# Substitutions in a minibinder against antibiotic biosynthesis monooxygenase

This site poses a double chemical problem: a strand edge whose backbone needs hydrogen-bond partners lies beside a largely nonpolar helical surface that needs covering. The target is an antibiotic biosynthesis monooxygenase from the Terrabacteria group, possibly a single domain of it. The starting design, a 76-residue minibinder, pairs its first strand with that edge and lays its second and third strands against the helical surface. All structures and outcomes here are computed, and none is measured.

Target sequence: MRDCEVPPYPILEAVMLQIKPGTASAFEAAFRQASPIIASMRGYGGHDLHRCLEIPGKYLLLVRWETLEDRAIASY

Starting binder: QSSLLGGGLVIFILFIEDEESIRELARRLKEARDVNVLLIILAESEENEEEAEKEVEKQAKKRKGKPVFVIIERLN

This is the structural model for those sequences.
Amino acid sequence: MRDCEVPPYPILEAVMLQIKPGTASAFEAAFRQASPIIASMRGYGGHDLHRCLEIPGKYLLLVRWETLEDRAIASY
Amino acid sequence: QSSLLGGGLVIFILFIEDEESIRELARRLKEARDVNVLLIILAESEENEEEAEKEVEKQAKKRKGKPVFVIIERLN
Repeated sequence: MRDCEVPPYPILEAVMLQIKPGTASAFEAAFRQASPIIASMRGYGGHDLHRCLEIPGKYLLLVRWETLEDRAIASY
Repeated sequence: QSSLLGGGLVIFILFIEDEESIRELARRLKEARDVNVLLIILAESEENEEEAEKEVEKQAKKRKGKPVFVIIERLN
């Protein structure tokens, strides 16, 4: 019996995205379609997209990965 | 940088509104030819959407074995 629990996805990637103000709805629709693609990547452990209520177009994308080498690189 | 076997994902978020943004799309895909690419395109018009699709198809033919995943949403 194992005595400890180690998180299977210890790498947390945090990406700040600044999307052109006024285009948030289109971006969010595109991101919903992107979610299964991101989820198909090696080492994927989950993700969340958070919208900043105070700054239009600003988002925080959190993605969990098994290893640092698995992480995605986002460019805006 | 992975030196053995590896996935990796580069996510490009591009606003396509003119010929310059199409050229930037091409430039980005050429620079990322050896990795998986998730391309989120936010297109200003139907014409821009069609031009972006053509450019992606053109570049994808040049990428041996590395897919480009494409999601396009209209801004309007």

Each variant is made from, and compared with, the best design so far, called the reference. All substitutions are in the binder, and target residues are labelled as such.

## Ile13→Phe and Arg74→Phe

Ile13, in the first strand, packs against target Leu17, Ile19 and Tyr76 and forms a backbone hydrogen bond with target Ser75. Arg74, in the third strand, only grazes target Ala26. With phenylalanine at both positions, the variant is a poorer predicted binder. It has no reliable modelled placement. A ring may crowd position 13, but the two effects cannot be separated.

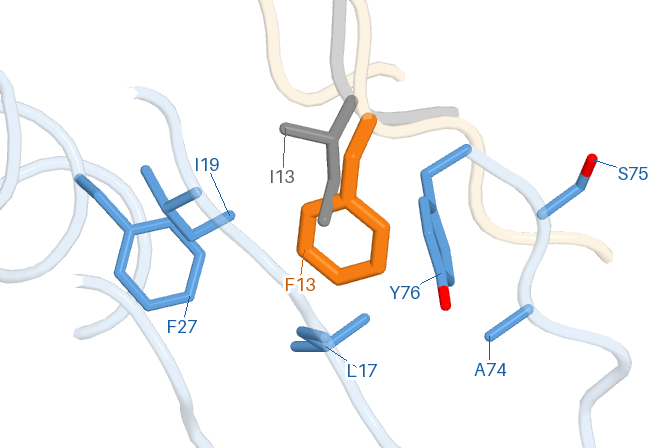
Ile13→Phe near target Leu17, Ile19, Phe27 and Tyr76, with the old side chain gray, the new one orange and target residues blue. Each close-up shows one of several predicted models, with close polar atoms joined by dashes; only those that persist from model to model count as bonds in the text.

## Leu42→Ala

Leu42, in the second strand, rests on target Ala26 and Phe27. Alanine here is expected to reduce affinity sharply. The complex can no longer be modelled with confidence, probably because a methyl group leaves this hydrophobic patch uncovered.

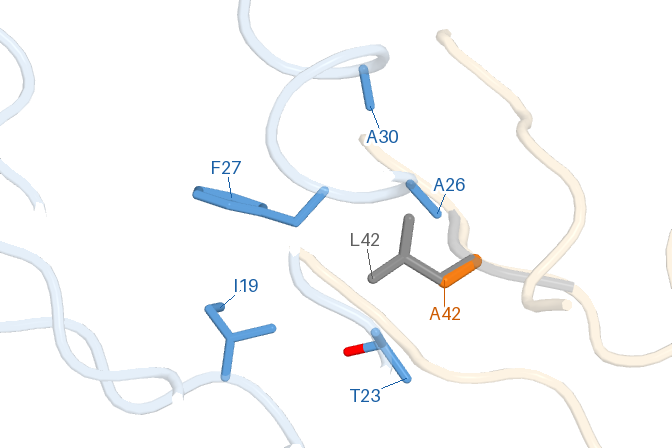
Leu42→Ala, overlaid on the reference pose, near target Ala26 and Phe27.

## Leu38→Ala

On the same strand, Leu38 meets target Ile37 and Ile38. Predicted binding is far weaker with alanine. No dependable binding arrangement emerges, which suggests that this part of the strand also needs nonpolar bulk to reach the helical surface.

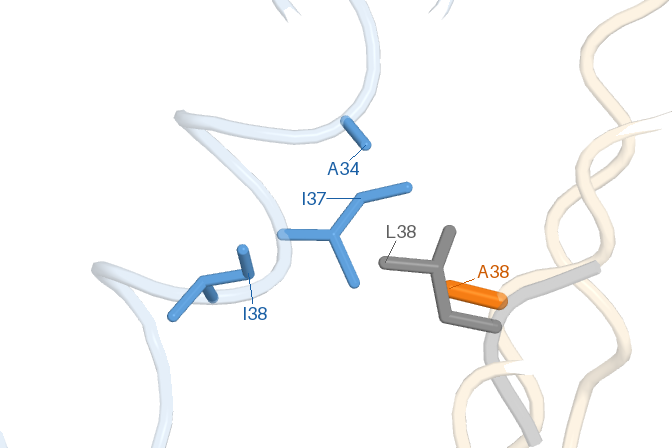
Leu38→Ala beside target Ala34, Ile37 and Ile38.

## Glu73→Asp

Glu73, in the third strand, lies across target Ala26, Ala29 and Ala30 and hydrogen-bonds to target Gln33. Aspartate is predicted to impair binding severely, leaving the binder's position uncertain. Since the charge is unchanged, length is the likely cause: aspartate offers less hydrocarbon and may hold its carboxylate too near the alanines.

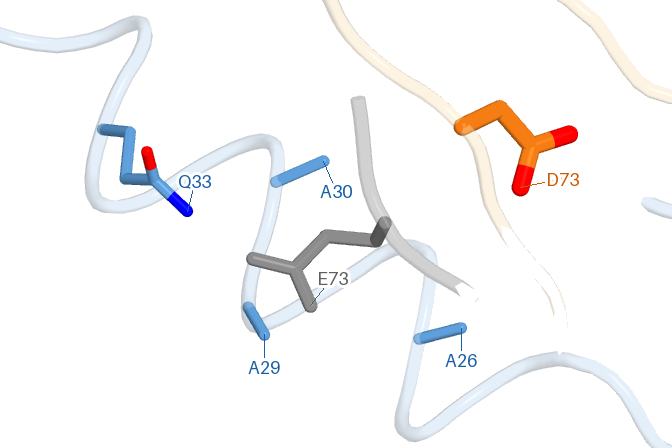
Glu73→Asp, overlaid on the reference pose, with target Ala26, Ala29, Ala30 and Gln33.

## Ile11→Tyr

Ile11 is central to the strand pairing, bonding through its backbone to target Ile73 and Ser75 while touching target Ala74. The tyrosine variant is a much poorer predicted binder and has no trustworthy pose. Compact, β-branched isoleucine suits a strand, whereas a long phenol may not fit this space.

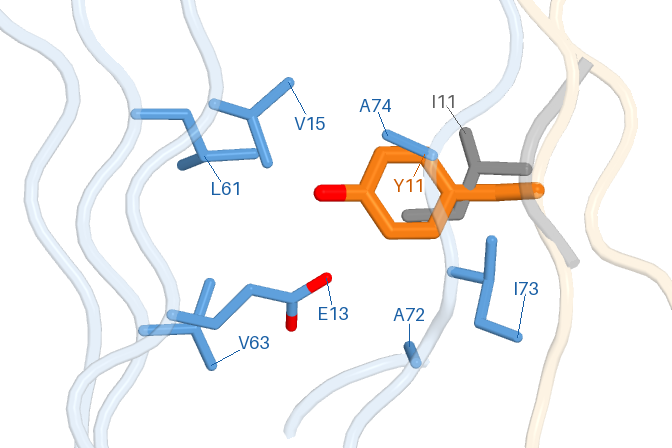
Ile11→Tyr among target Val15, Leu61, Val63, Ala72 and Ala74.

## Phe12→Asn

Phe12, also in the first strand, leans on target Ser75. With asparagine, predicted binding is much weaker, and the docking becomes uncertain. Asparagine is a poor strand former whose amide can compete for backbone hydrogen bonds, so a disturbed strand may matter more than the missing ring.

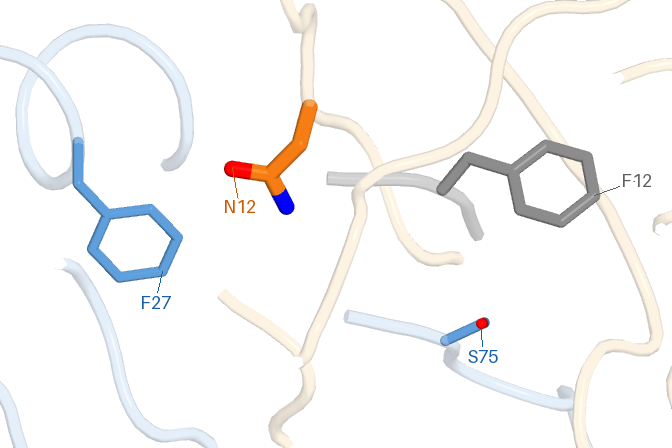
Phe12→Asn, overlaid on the reference pose, near target Phe27 and Ser75.

## Glu17→Asp

The loop residue Glu17 forms a salt bridge with target Lys20. Shortening it to aspartate is predicted to improve binding, and this variant becomes the reference. Asp17 has no persistent partner, and binder Phe15 loses contact with target Ile19. However, binder Leu5 now packs against target Met41 and makes backbone hydrogen bonds with target Ser40 and Arg42. These gains may outweigh the salt bridge, though how the substitution brings them about is unclear.

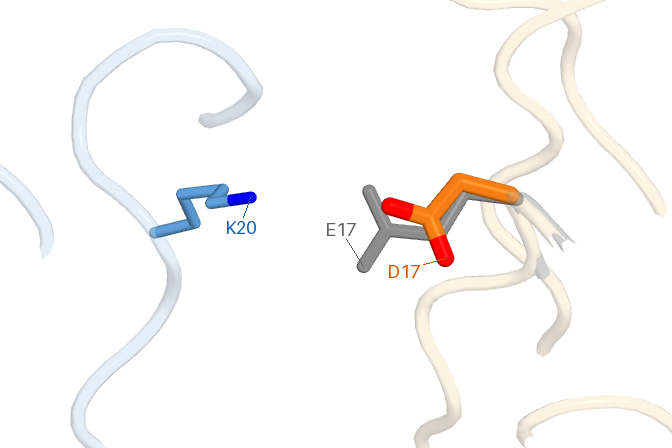
Glu17→Asp with target Lys20.

## Leu9→Ala

Leu9, in the first strand, contacts target Met41 and Ala72 and pairs its backbone with target Ile73. Alanine is expected to reduce affinity greatly. Ala9 keeps the backbone bond and the methionine contact but no longer reaches target Ala72. Binder Leu5 loses its bond to target Ser40, and binder Ile40 replaces Leu38 against target Ala34. Backbone pairing apparently needs the support of side-chain packing here.

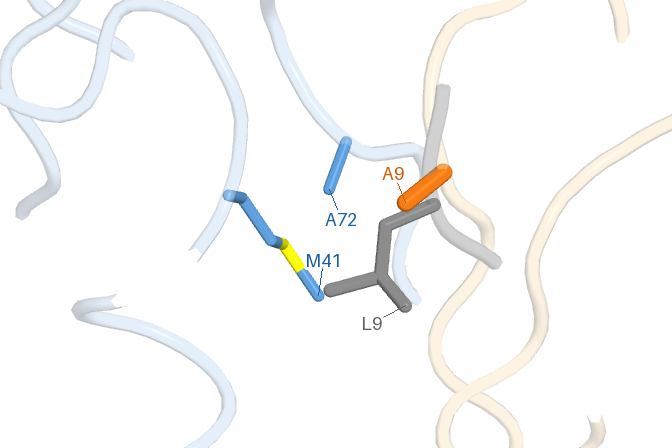
Leu9→Ala with target Met41 and Ala72.

## Gly7→Ser and Leu9→Ala

Gly7 is a loop residue with no lasting target contact, while Leu9 touches target Met41 and Ala72. Changing them to serine and alanine gives a far poorer predicted binder, with no reliable placement. Leu9→Ala is already very damaging alone, and serine evidently fails to compensate.

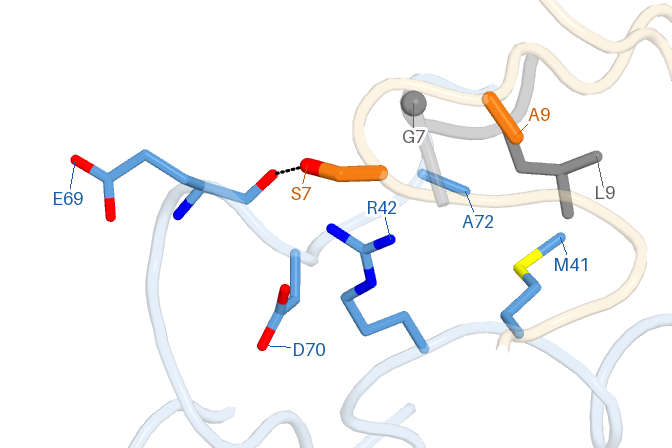
Gly7→Ser and Leu9→Ala near target Met41, Arg42, Asp70 and Ala72.

## Glu73→Met and Leu75→Val

Glu73 spans target Ala26, Ala29 and Ala30 and bonds to target Gln33, and the loop residue Leu75 touches target Thr23. Together, methionine and valine are expected to enhance affinity, and both are carried forward. Met73 covers target Ala26 and Ala30 without the hydrogen bond, while Val75 reaches target Ala26 as well as Thr23. Nonpolar cover plausibly suits this alanine-rich surface, although neither substitution can be credited alone.

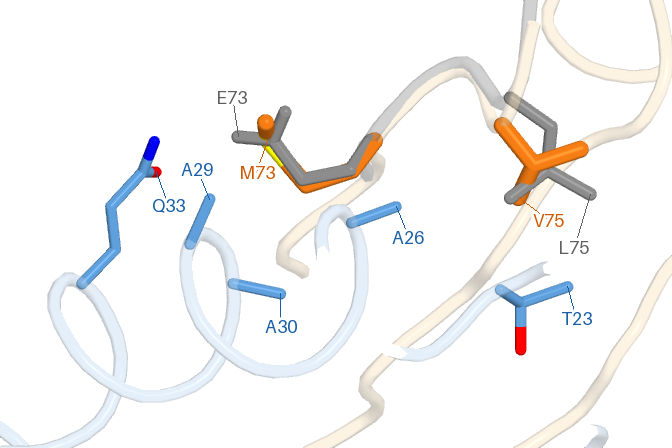
Glu73→Met and Leu75→Val along target Thr23, Ala26, Ala30 and Gln33.

## Leu9→Phe

Here phenylalanine replaces the leucine that sits against target Met41 and Ala72. Predicted binding is weaker. Phe9 retains target Met41 and the backbone bond but loses target Ala72. Binder Ile40 gains target Ala34, while binder Leu5 releases target Ser40, Met41 and Arg42. The rigid ring may displace the neighboring loop, implying that shape matters along with hydrophobicity.

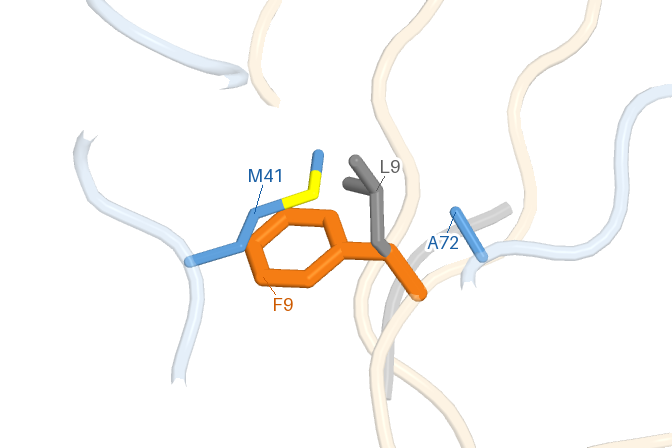
Leu9→Phe with target Met41 and Ala72.

## Val10→Arg

Val10, in the first strand, makes only glancing contact with target Ile73. The arginine variant is a better predicted binder and becomes the reference. Arg10 packs against that isoleucine, probably through the hydrocarbon part of its long side chain, and no salt bridge appears. Elsewhere, binder Ile40 gains contact with target Ala34, and binder Phe12 draws back from target Ser75.

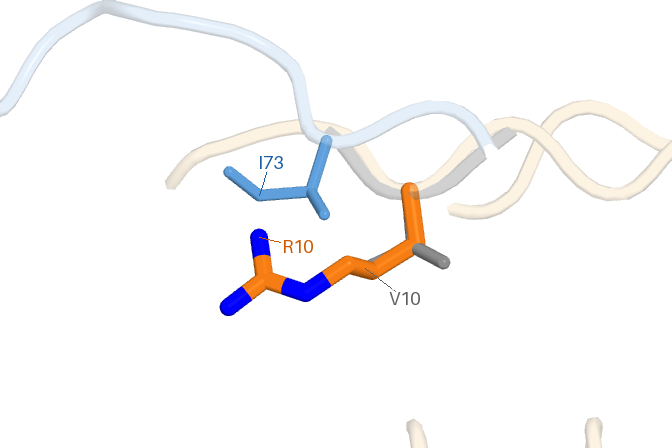
Val10→Arg beside target Ile73.

## Ile13→Met

In this reference, Ile13 contacts target Leu17, Phe27 and Tyr76 and bonds to the backbone of target Ser75. Methionine is predicted to impair binding greatly. Met13 keeps all these partners, and only the contact between binder Phe15 and target Thr23 disappears, so the contacts do not explain so large an effect. Isoleucine's rigid, branched shape may be what this position needs.

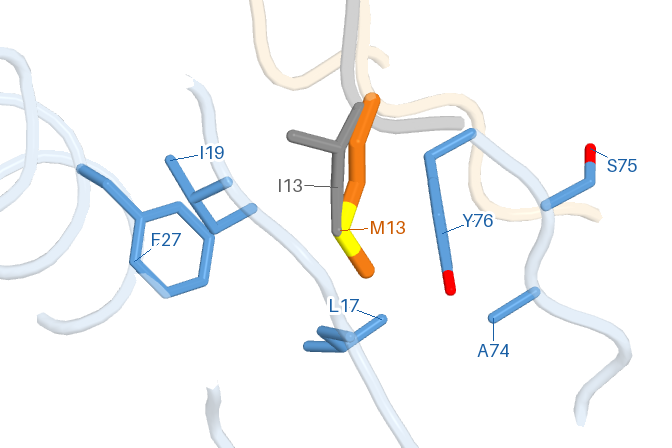
Ile13→Met among target Leu17, Ile19, Phe27 and Tyr76.

## Ile71→Thr

Ile71, in the third strand, covers target Ala30, Gln33 and Ala34. Threonine is expected to reduce affinity. Thr71 loses target Ala34, although binder Ile40 picks up target Phe31. Because threonine is also β-branched, its smaller size and polar hydroxyl are the likely liabilities.

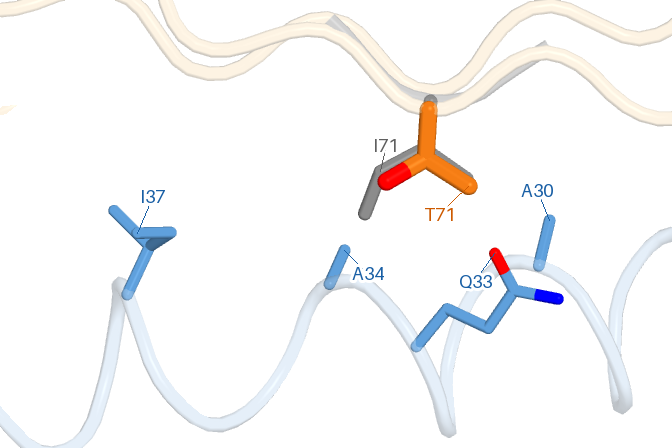
Ile71→Thr facing target Ala30, Gln33, Ala34 and Ile37.

## Ile11→Ser and Met73→Leu

Besides pairing with the target strand, Ile11 now packs against target Ile38, Ala72 and Ala74. Met73 lies over target Ala26, Ala29 and Ala30. With serine and leucine in their places, predicted binding is far weaker, and the pose is unresolved. Losing hydrophobic bulk at position 11 is a plausible cause, but leucine may contribute.

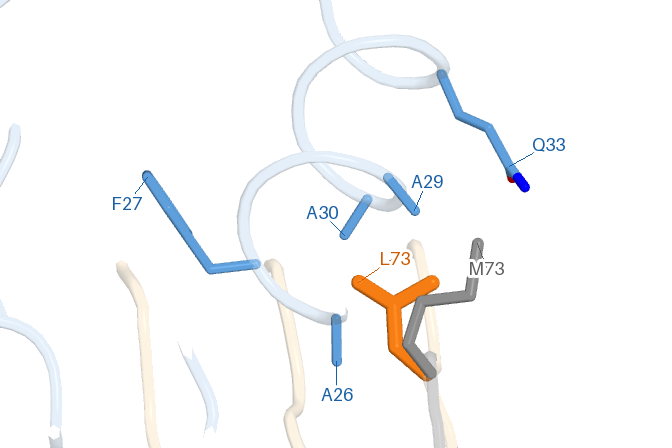
Met73→Leu, overlaid on the reference pose, near target Ala26, Ala29 and Ala30.

## Phe12→Ala

By this stage Phe12 only brushes target Ser75. Alanine leaves predicted binding essentially unchanged, and the reference is kept. Ala12 makes the same marginal contact, so the ring seems dispensable here. The asparagine result may therefore reflect asparagine's own chemistry, although it comes from an earlier reference with closer contact at this position.

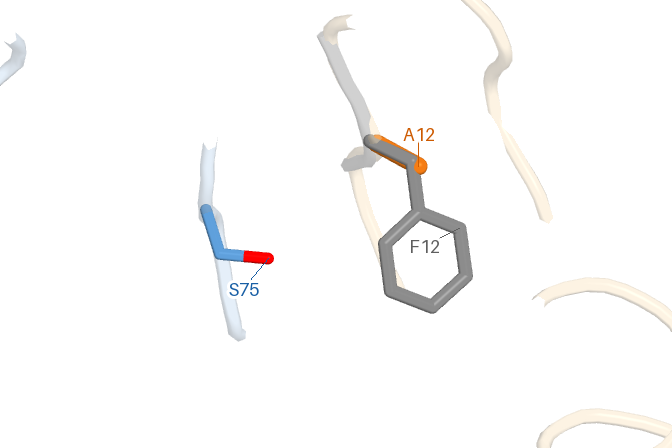
Phe12→Ala beside target Ser75.

## Met73→Lys

Lysine replaces the methionine covering target Ala26, Ala29 and Ala30. Predicted affinity is about the same, and methionine stays. Lys73 touches target Ala29 and Ala30 and hydrogen-bonds to target Gln33, but neither it nor binder Val75 retains target Ala26. A long hydrocarbon stem with a polar tip seems to trade some packing for a hydrogen bond.

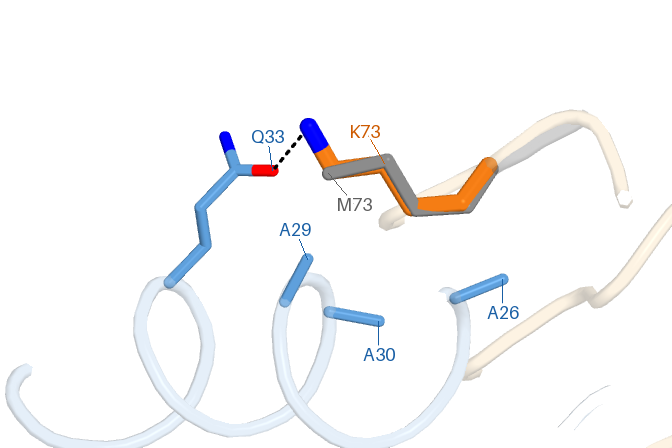
Met73→Lys with target Ala26, Ala29, Ala30 and Gln33.

## Leu5→Tyr

Leu5, in the N-terminal loop, touches target Met41 and forms backbone hydrogen bonds with target Ser40 and Arg42. Tyrosine is predicted to improve binding and is adopted. Tyr5 preserves these interactions and also packs against target Ser40, so its broad ring may help steady the loop.

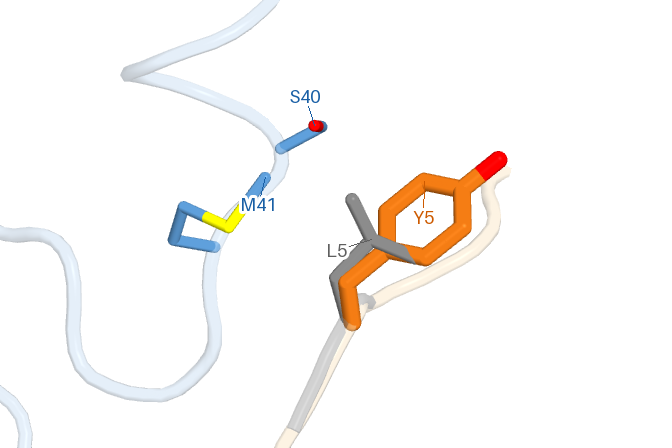
Leu5→Tyr next to target Ser40 and Met41.

## Leu9→Glu and Leu38→Ser

Leu9 contacts target Met41 and Ala72, and Leu38 contacts target Ile37 and Ile38. The variant with glutamate and serine is a much poorer predicted binder and cannot be placed with confidence. Both substitutions put polar groups at nonpolar patches, probably at a cost in desolvation and packing, but their separate shares are unknown.

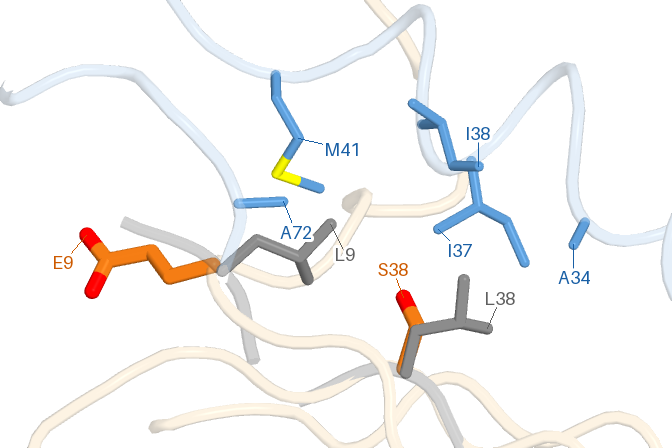
Leu9→Glu and Leu38→Ser, overlaid on the reference pose, near target Ile37, Ile38, Met41 and Ala72.

## The final design

The best design carries Leu5→Tyr, Val10→Arg, Glu17→Asp, Glu73→Met and Leu75→Val. It is a far better predicted binder than the starting design, and its interface is modelled with confidence.

Final binder: QSSLYGGGLRIFILFIDDEESIRELARRLKEARDVNVLLIILAESEENEEEAEKEVEKQAKKRKGKPVFVIIMRVN

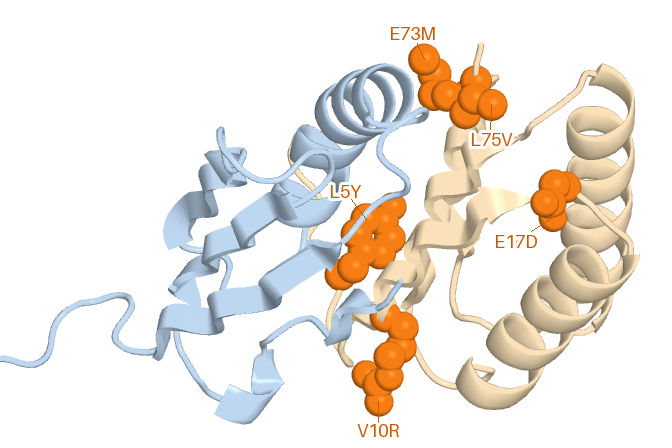
The final complex, with the target pale blue, the binder pale orange and side chains that differ from the start as orange spheres.

## What the predictions favor for this target

The predictions favor a binder strand that pairs with the backbone of target Ile73 and Ser75, supported by closely fitting aliphatic side chains: Leu9, Ile11 and Ile13. Against the helical surface, they favor the nonpolar bulk of binder Leu38, Leu42 and Ile71. Binder position 73 suits a long side chain that can lie across the target's alanines, with methionine and lysine about equal.

The predicted gains arise around this core. They come with tyrosine at binder position 5 against target Ser40 and Met41, arginine at position 10 against target Ile73, and Met73 together with Val75. Aspartate is preferred to glutamate at binder position 17, even without a salt bridge to target Lys20.

In the binder, the predictions argue against trimming the interface leucines to alanine or making the core polar. They also disfavor aromatic rings at positions 9 and 11, methionine at 13, asparagine at 12 and the short aspartate at 73.